Mutations in an antibody Fv modelled against a yeast lipoyl-binding domain

The starting design was an antibody Fv set against an acidic face of the lipoyl-binding domain of dihydrolipoyllysine-residue succinyltransferase, a component of the mitochondrial 2-oxoglutarate dehydrogenase complex of Saccharomyces cerevisiae. All structures and binding outcomes here were computed, and none comes from an assay.

Target: STSIEVPPMAESLTEGSLKEYTKNVGDFIKEDELLATIETDKIDIEVNSPVSGTVTKLNFKPEDTVTVGEELAQVE

Starting design: VH: QVQLVQSGAEVKKPGSSVKVSCKASGGNINDRSYSWVRQAPGQGLEWMGGISVFRGKTNYAQKFQGRVTITADESSAYMELSSLRSEDTAVYYCATRNKPSLYSYFEYWGQGTLVTVSS VL: DIQMTQSPSTLSASVGDRVTITCRASQNVQTKVAWYQQKPGKAPNLLIYKASILHTGVPSRFSGSGSGTEFTLTISSLQPDDLATYYCQQYKSGVTFGQGTKVEVK

The two are predicted to dock like this:
């Protein structure tokens, strides 16, 4: 399985809020397809899946605080 | 540095409403967010909800959903609590980290506003 | 909602003692925990954020640790100025505080 993490953001930004996931657990996602959007102080950050597969884990809910390096999702 | 200054103490009758204001100065206005936290006499801290001004987002703790309204303008936030009961007697604080996130820790606190609900 | 259960409710200790206060989250909050000190008649003051990071100006005798569901605040050598009530707080999903721990000096 592949762990999809909160990506590095702007220099001083280490946190954001989960805006939404585009998938539910059990859904298929394609490589480079949008998985999640994270709101930050400045801009929204789009997180794409690096692989194709089935989403097996989503670790946050909308508005939850997320931090760089934390696991957003798993895809198998 | 952010400074939060709140409106003065209030005495209210059961069934009425109260609106407490919180004026912010300093910090980046585009990052402005406010949370409201209350504390009944001798009790702990209780988050009521918050507002992220430029994100246009508001969230309320489930306990207060339907009775609390949080609003803001460029310099101030407001918390209105309706259908007051005696157990709403508390000190009401506004607090912030001055980040747009609704859920955060609070670096800056207002001085508190005592609201007394008595019959 | 994520509940934060704090223990003990009251703690009595002597100046110089090592004091440990614990906080348990009902769900995994990663490291999104803060600790506050509150003296009577005053607003809370932030001590620790992100479970273990000392807020600017907080004496080094304060430290925090933990991740997931178990968290501790430690005062390595209790001072008279540390008489206060201490609260933990999670900020992963919603905001909730522990019930507080009142620290008294013998």

Numbering runs sequentially along each chain. Binder residues are marked HC (heavy chain) or LC (light chain), and unmarked residues belong to the target.

The heavy chain made salt bridges from HC Arg55 to Asp44, HC Lys57 to Glu39 and Glu63, HC Arg97 to Glu15, and HC Lys99 to Asp41. HC Tyr103, LC Tyr91 and LC Lys92 hydrogen-bonded through their backbones to Thr65, while CDR-L1 reached Phe60 and Glu70. Each variant added one mutation to the template, the best design so far, and was compared with it.

1. With HC Lys99→Leu, predicted binding held steady. This CDR-H3 lysine had paired with Asp41, whereas leucine only grazed Glu15, and HC Phe54 now packed against Asp41. The salt bridge seemed dispensable, or the new packing offset its loss. The template was kept.

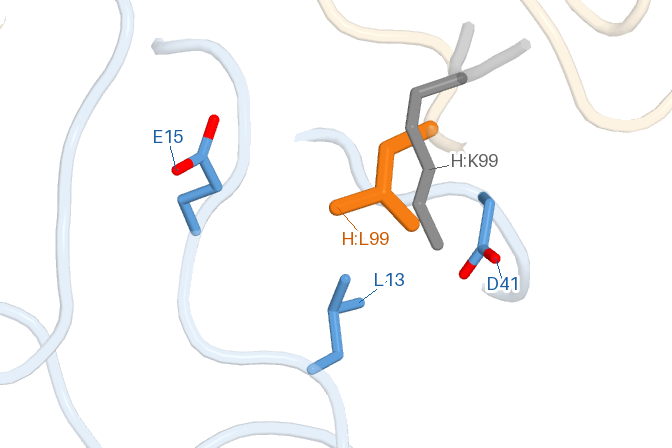
HC Lys99→Leu near Leu13, Glu15 and Asp41, with the old side chain gray, the new one orange and target residues blue. Dashes in these pictures mark polar contacts in a single prediction; the description keeps to bonds found in a majority of the models.

2. When LC Lys92→Leu was introduced, predicted binding was severely impaired. The CDR-L3 lysine had lain against Phe60 and shared a main-chain hydrogen bond with Thr65. The variant could not be placed reliably, but a branched, uncharged side chain probably suited this spot beside Asp64 poorly.

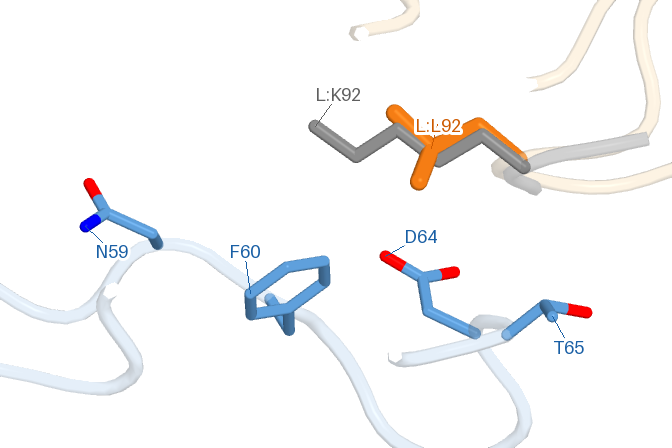
LC Lys92→Leu laid onto the template's pose, with Asn59, Phe60, Asp64 and Thr65.

3. HC Leu102→Tyr gave a stronger predicted binder and became the template. Leucine, in CDR-H3, had scarcely reached Glu63. Tyrosine packed across the strand residues Ser17, Glu39 and Glu63 and hydrogen-bonded to Glu39, apparently filling an underused polar site. HC Asn59 and HC Tyr103 gained hydrogen bonds to Glu63, and LC Lys92 packed on Asp64. The salt bridges from HC Lys57 to Glu39 and HC Lys99 to Asp41 were lost.

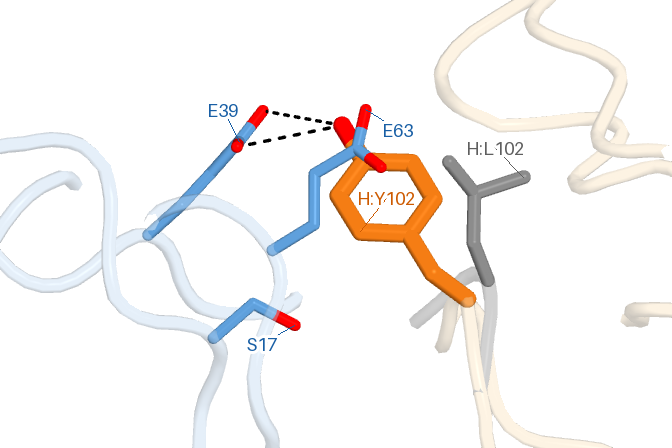
HC Leu102→Tyr with Ser17, Glu39 and Glu63.

4. In the LC Lys32→His variant, the modelled hold on the target was far weaker. This CDR-L1 lysine had run along Thr65 and Val66, hydrogen-bonded to Thr67 and paired with Glu70. No dependable pose emerged. Histidine is shorter and mostly neutral, so it probably could not replace those contacts.

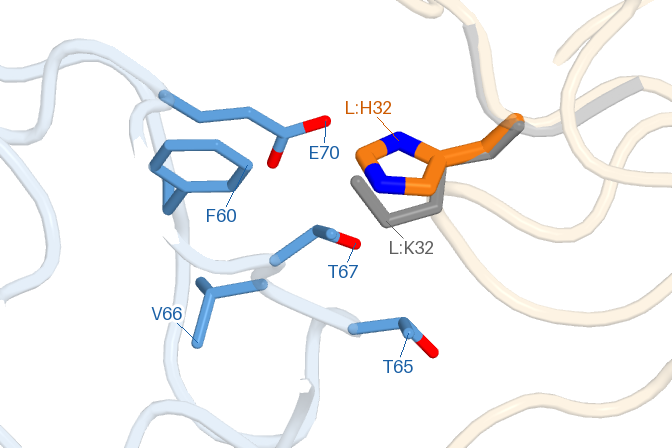
LC Lys32→His laid onto the template's pose, with Phe60, Thr65, Val66, Thr67 and Glu70.

5. The predicted outcome for HC Tyr103→Phe was a gain, and it was carried forward. Removing the hydroxyl from this CDR-H3 ring cost a hydrogen bond to Glu63, but phenylalanine packed on both Glu63 and Asp64 and kept the backbone bond to Thr65. LC Lys92 no longer packed on Asp64. The ring may have seated better without a hydroxyl to accommodate.

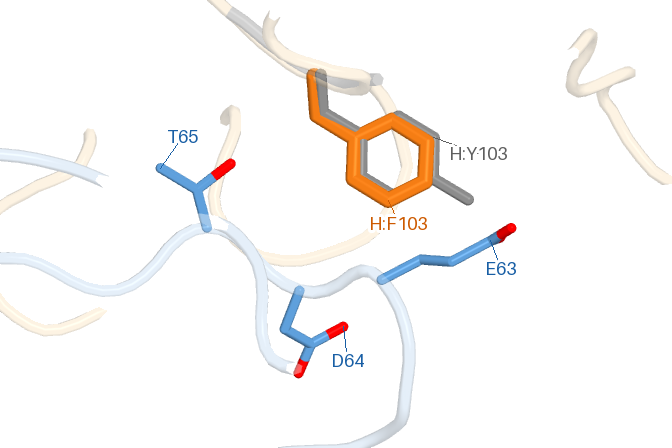
HC Tyr103→Phe with Glu63, Asp64 and Thr65.

6. LC Lys32→Tyr left the predicted hold much looser than the template's. Lysine had been bonding to the Thr65 backbone, Thr67 and Glu70, and the variant had no trustworthy pose. Like histidine, tyrosine put a rigid ring where a flexible, positive side chain appeared to be needed.

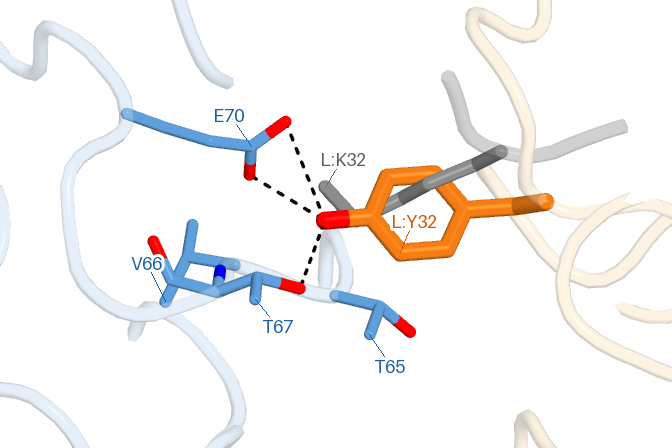
LC Lys32→Tyr with Thr65, Val66, Thr67 and Glu70.

7. With HC Asn59→Asp, predicted binding worsened sharply. The CDR-H2 asparagine had hydrogen-bonded to Glu63. Aspartate is nearly the same shape but exchanges a hydrogen-bond donor for a negative charge. Repulsion from Glu63 was the likely cause, though the model settled on no clear pose.

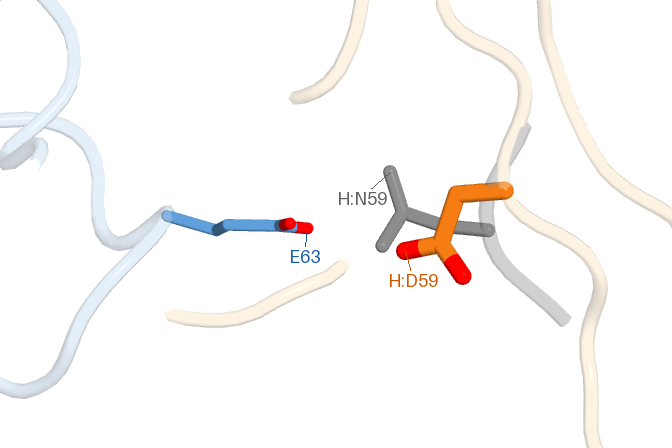
HC Asn59→Asp with Glu63.

8. Introducing HC Pro100→Ala made little difference to predicted binding. Proline had rested against the loop residue Asp41, which alanine only brushed. Neither that packing nor proline's stiffening of CDR-H3 seemed to count for much, and the template stayed as it was.

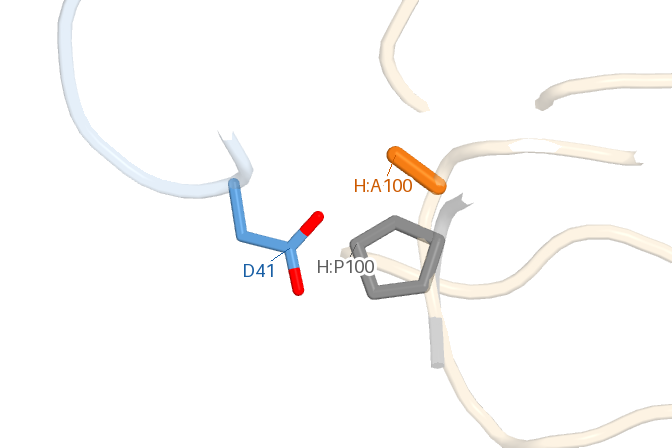
HC Pro100→Ala with Asp41.

9. HC Phe103→Leu gave a much weaker predicted binder. Leucine kept the backbone bond to Thr65 but lost the packing on Glu63 and Asp64. Next door, HC Tyr102 lost its packing on Ser17 and Glu63 and its bond to Glu39. New links from HC Arg55 to the Thr40 backbone and HC Lys57 to Glu39 did not compensate. The ring probably helped position its neighbour as well as covering the target.

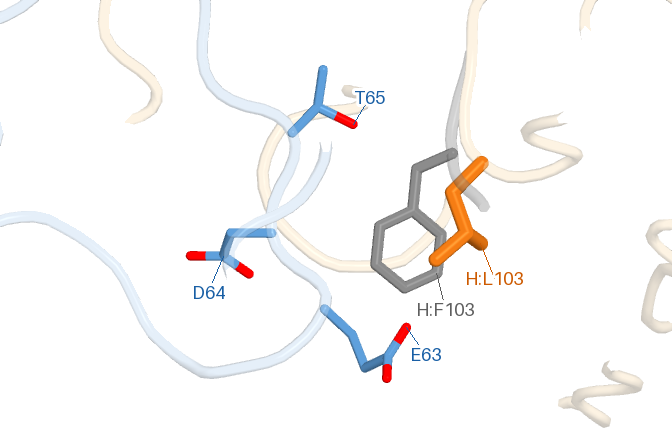
HC Phe103→Leu with Glu63, Asp64 and Thr65.

10. In the HC Tyr102→Phe variant, the computed hold was far weaker. Without the hydroxyl, the bond to Glu39 and the broad packing disappeared, leaving a glancing contact with Glu63. HC Arg55 left Ser17 for Thr40 and Asp44, and HC Lys57 paired with Glu39 again, much as in the starting design. Since leucine had also made little contact here, the hydroxyl appeared to be what anchored the ring.

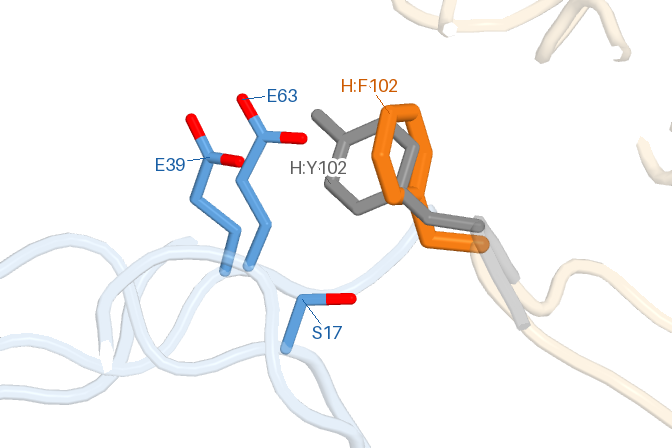
HC Tyr102→Phe with Ser17, Glu39 and Glu63.

11. The predicted outcome for HC Phe103→Asp was a heavy loss, with no reliable pose. The mutation removed the ring that had covered Glu63 and Asp64 and offered those acids another carboxylate. Lost packing and charge repulsion probably both contributed.

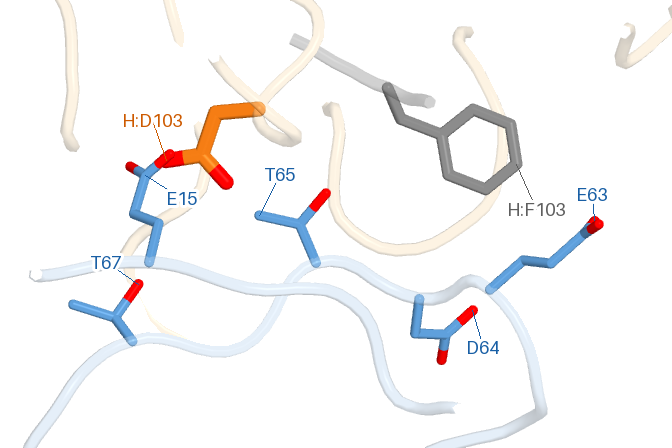
HC Phe103→Asp laid onto the template's pose, with Glu15, Glu63, Asp64, Thr65 and Thr67.

12. LC Gln30→Phe left the predicted hold tighter, and this variant became the template. The CDR-L1 glutamine had packed on the loop residues Phe60 and Glu70. Phenylalanine kept both contacts and extended to the target's Asn59. LC Lys92 gained a salt bridge to Asp64, while LC Lys32 lost its bond to the Thr65 backbone. A broad ring plausibly suited a patch that had an aromatic residue of its own.

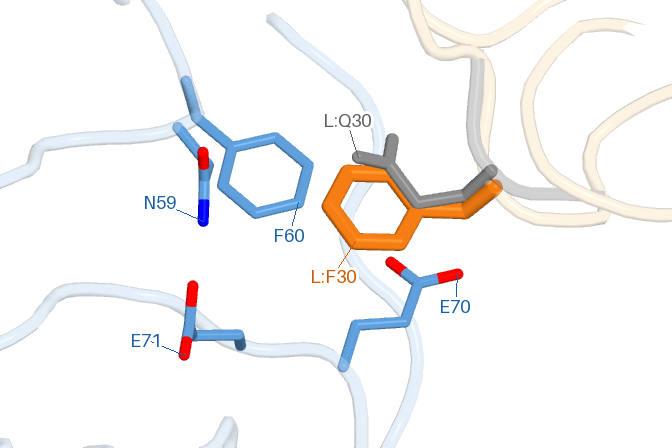
LC Gln30→Phe with Asn59, Phe60, Glu70 and Glu71.

13. With LC Lys92→Ser, predicted binding worsened greatly. By now the lysine packed on Phe60, paired with Asp64 and hydrogen-bonded to the backbone of the target's Asn59. Serine retained only the main-chain bond to Thr65. LC Phe30 lost contact with Asn59, and LC Lys32 lost Val66 and Thr67, although it regained the Thr65 backbone. Taken with the leucine result, this suggested that lysine's reach and charge supported the whole light-chain patch.

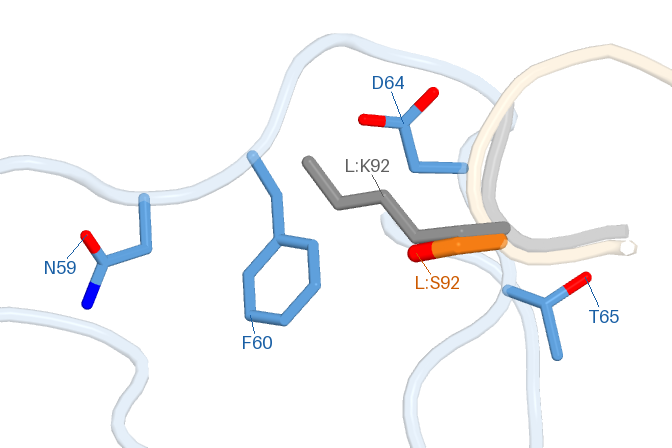
LC Lys92→Ser with Asn59, Phe60, Asp64 and Thr65.

14. When HC Phe54→Tyr was introduced, predicted binding was essentially unchanged. The CDR-H2 phenylalanine had packed on Asp41, while tyrosine only skimmed Asp41 and Lys42. The hydroxyl found no hydrogen-bond partner, and the lighter contact seemed to cost little. Phenylalanine was retained.

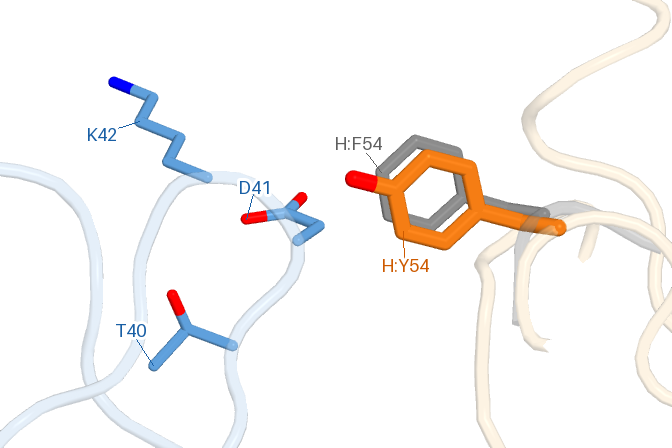
HC Phe54→Tyr with Thr40, Asp41 and Lys42.

15. LC Phe30→Leu gave a far weaker predicted binder. Leucine still packed on Phe60 and Glu70 but no longer reached the target's Asn59, and LC Lys32 lost its packing on Val66. Hydrophobicity alone was apparently not enough, which pointed to the ring's size or flatness.

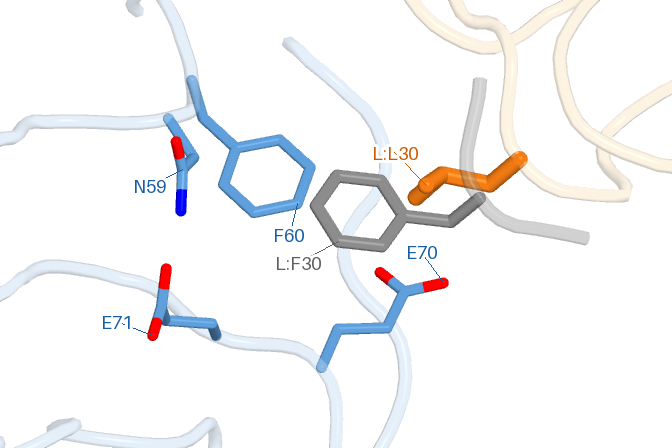
LC Phe30→Leu with Asn59, Phe60, Glu70 and Glu71.

16. In the LC Phe30→Gly variant, the predicted hold was weaker. Only a faint contact with Glu70 remained, and LC Lys92 lost its links to the Asn59 backbone and Asp64, suggesting that the ring had helped hold that lysine in place. The contacts did not explain why glycine cost less than leucine.

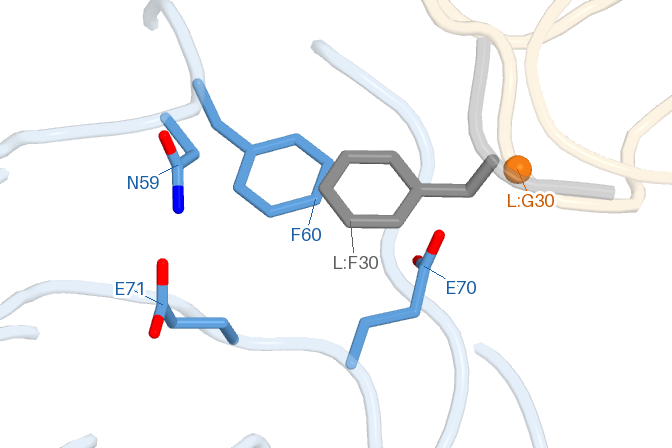
LC Phe30→Gly with Asn59, Phe60, Glu70 and Glu71.

The best design overall was variant 12, carrying HC Leu102→Tyr + HC Tyr103→Phe + LC Gln30→Phe. It was predicted to bind far better than the starting design, with a confidently modelled interface.

Final design: VH: QVQLVQSGAEVKKPGSSVKVSCKASGGNINDRSYSWVRQAPGQGLEWMGGISVFRGKTNYAQKFQGRVTITADESSAYMELSSLRSEDTAVYYCATRNKPSYFSYFEYWGQGTLVTVSS VL: DIQMTQSPSTLSASVGDRVTITCRASQNVFTKVAWYQQKPGKAPNLLIYKASILHTGVPSRFSGSGSGTEFTLTISSLQPDDLATYYCQQYKSGVTFGQGTKVEVK

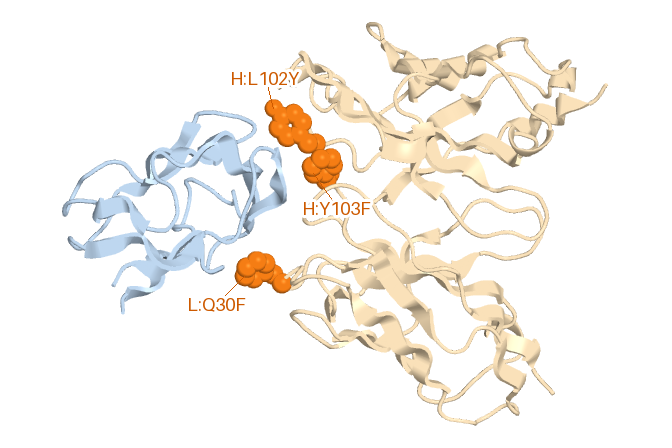
The whole final complex, with the target pale blue, the binder pale orange and the side chains that differ from the start as orange spheres.

Against this target, the predictions favored three aromatic rings and two long positive side chains. HC 102 needed tyrosine, with its hydroxyl available to Glu39. HC 103 did best with phenylalanine over Glu63 and Asp64, and LC 30 with phenylalanine across Asn59, Phe60 and Glu70. Lysine was preferred at LC 32, reaching Thr67 and Glu70, and at LC 92, spanning Phe60 and Asp64. Backbone bonds to Thr65 and salt bridges from HC Lys57 to Glu63 and HC Arg97 to Glu15 also persisted, though their contributions were not tested separately.

The side facing Asp41 was more forgiving, as the mutations tried at HC 54, 99 and 100 changed little. The predictions argued against acids near Glu63 and Asp64 (HC 59 and 103), against replacing either light-chain lysine with a ring or a short or hydrophobic side chain, and against trading the favored rings for smaller residues.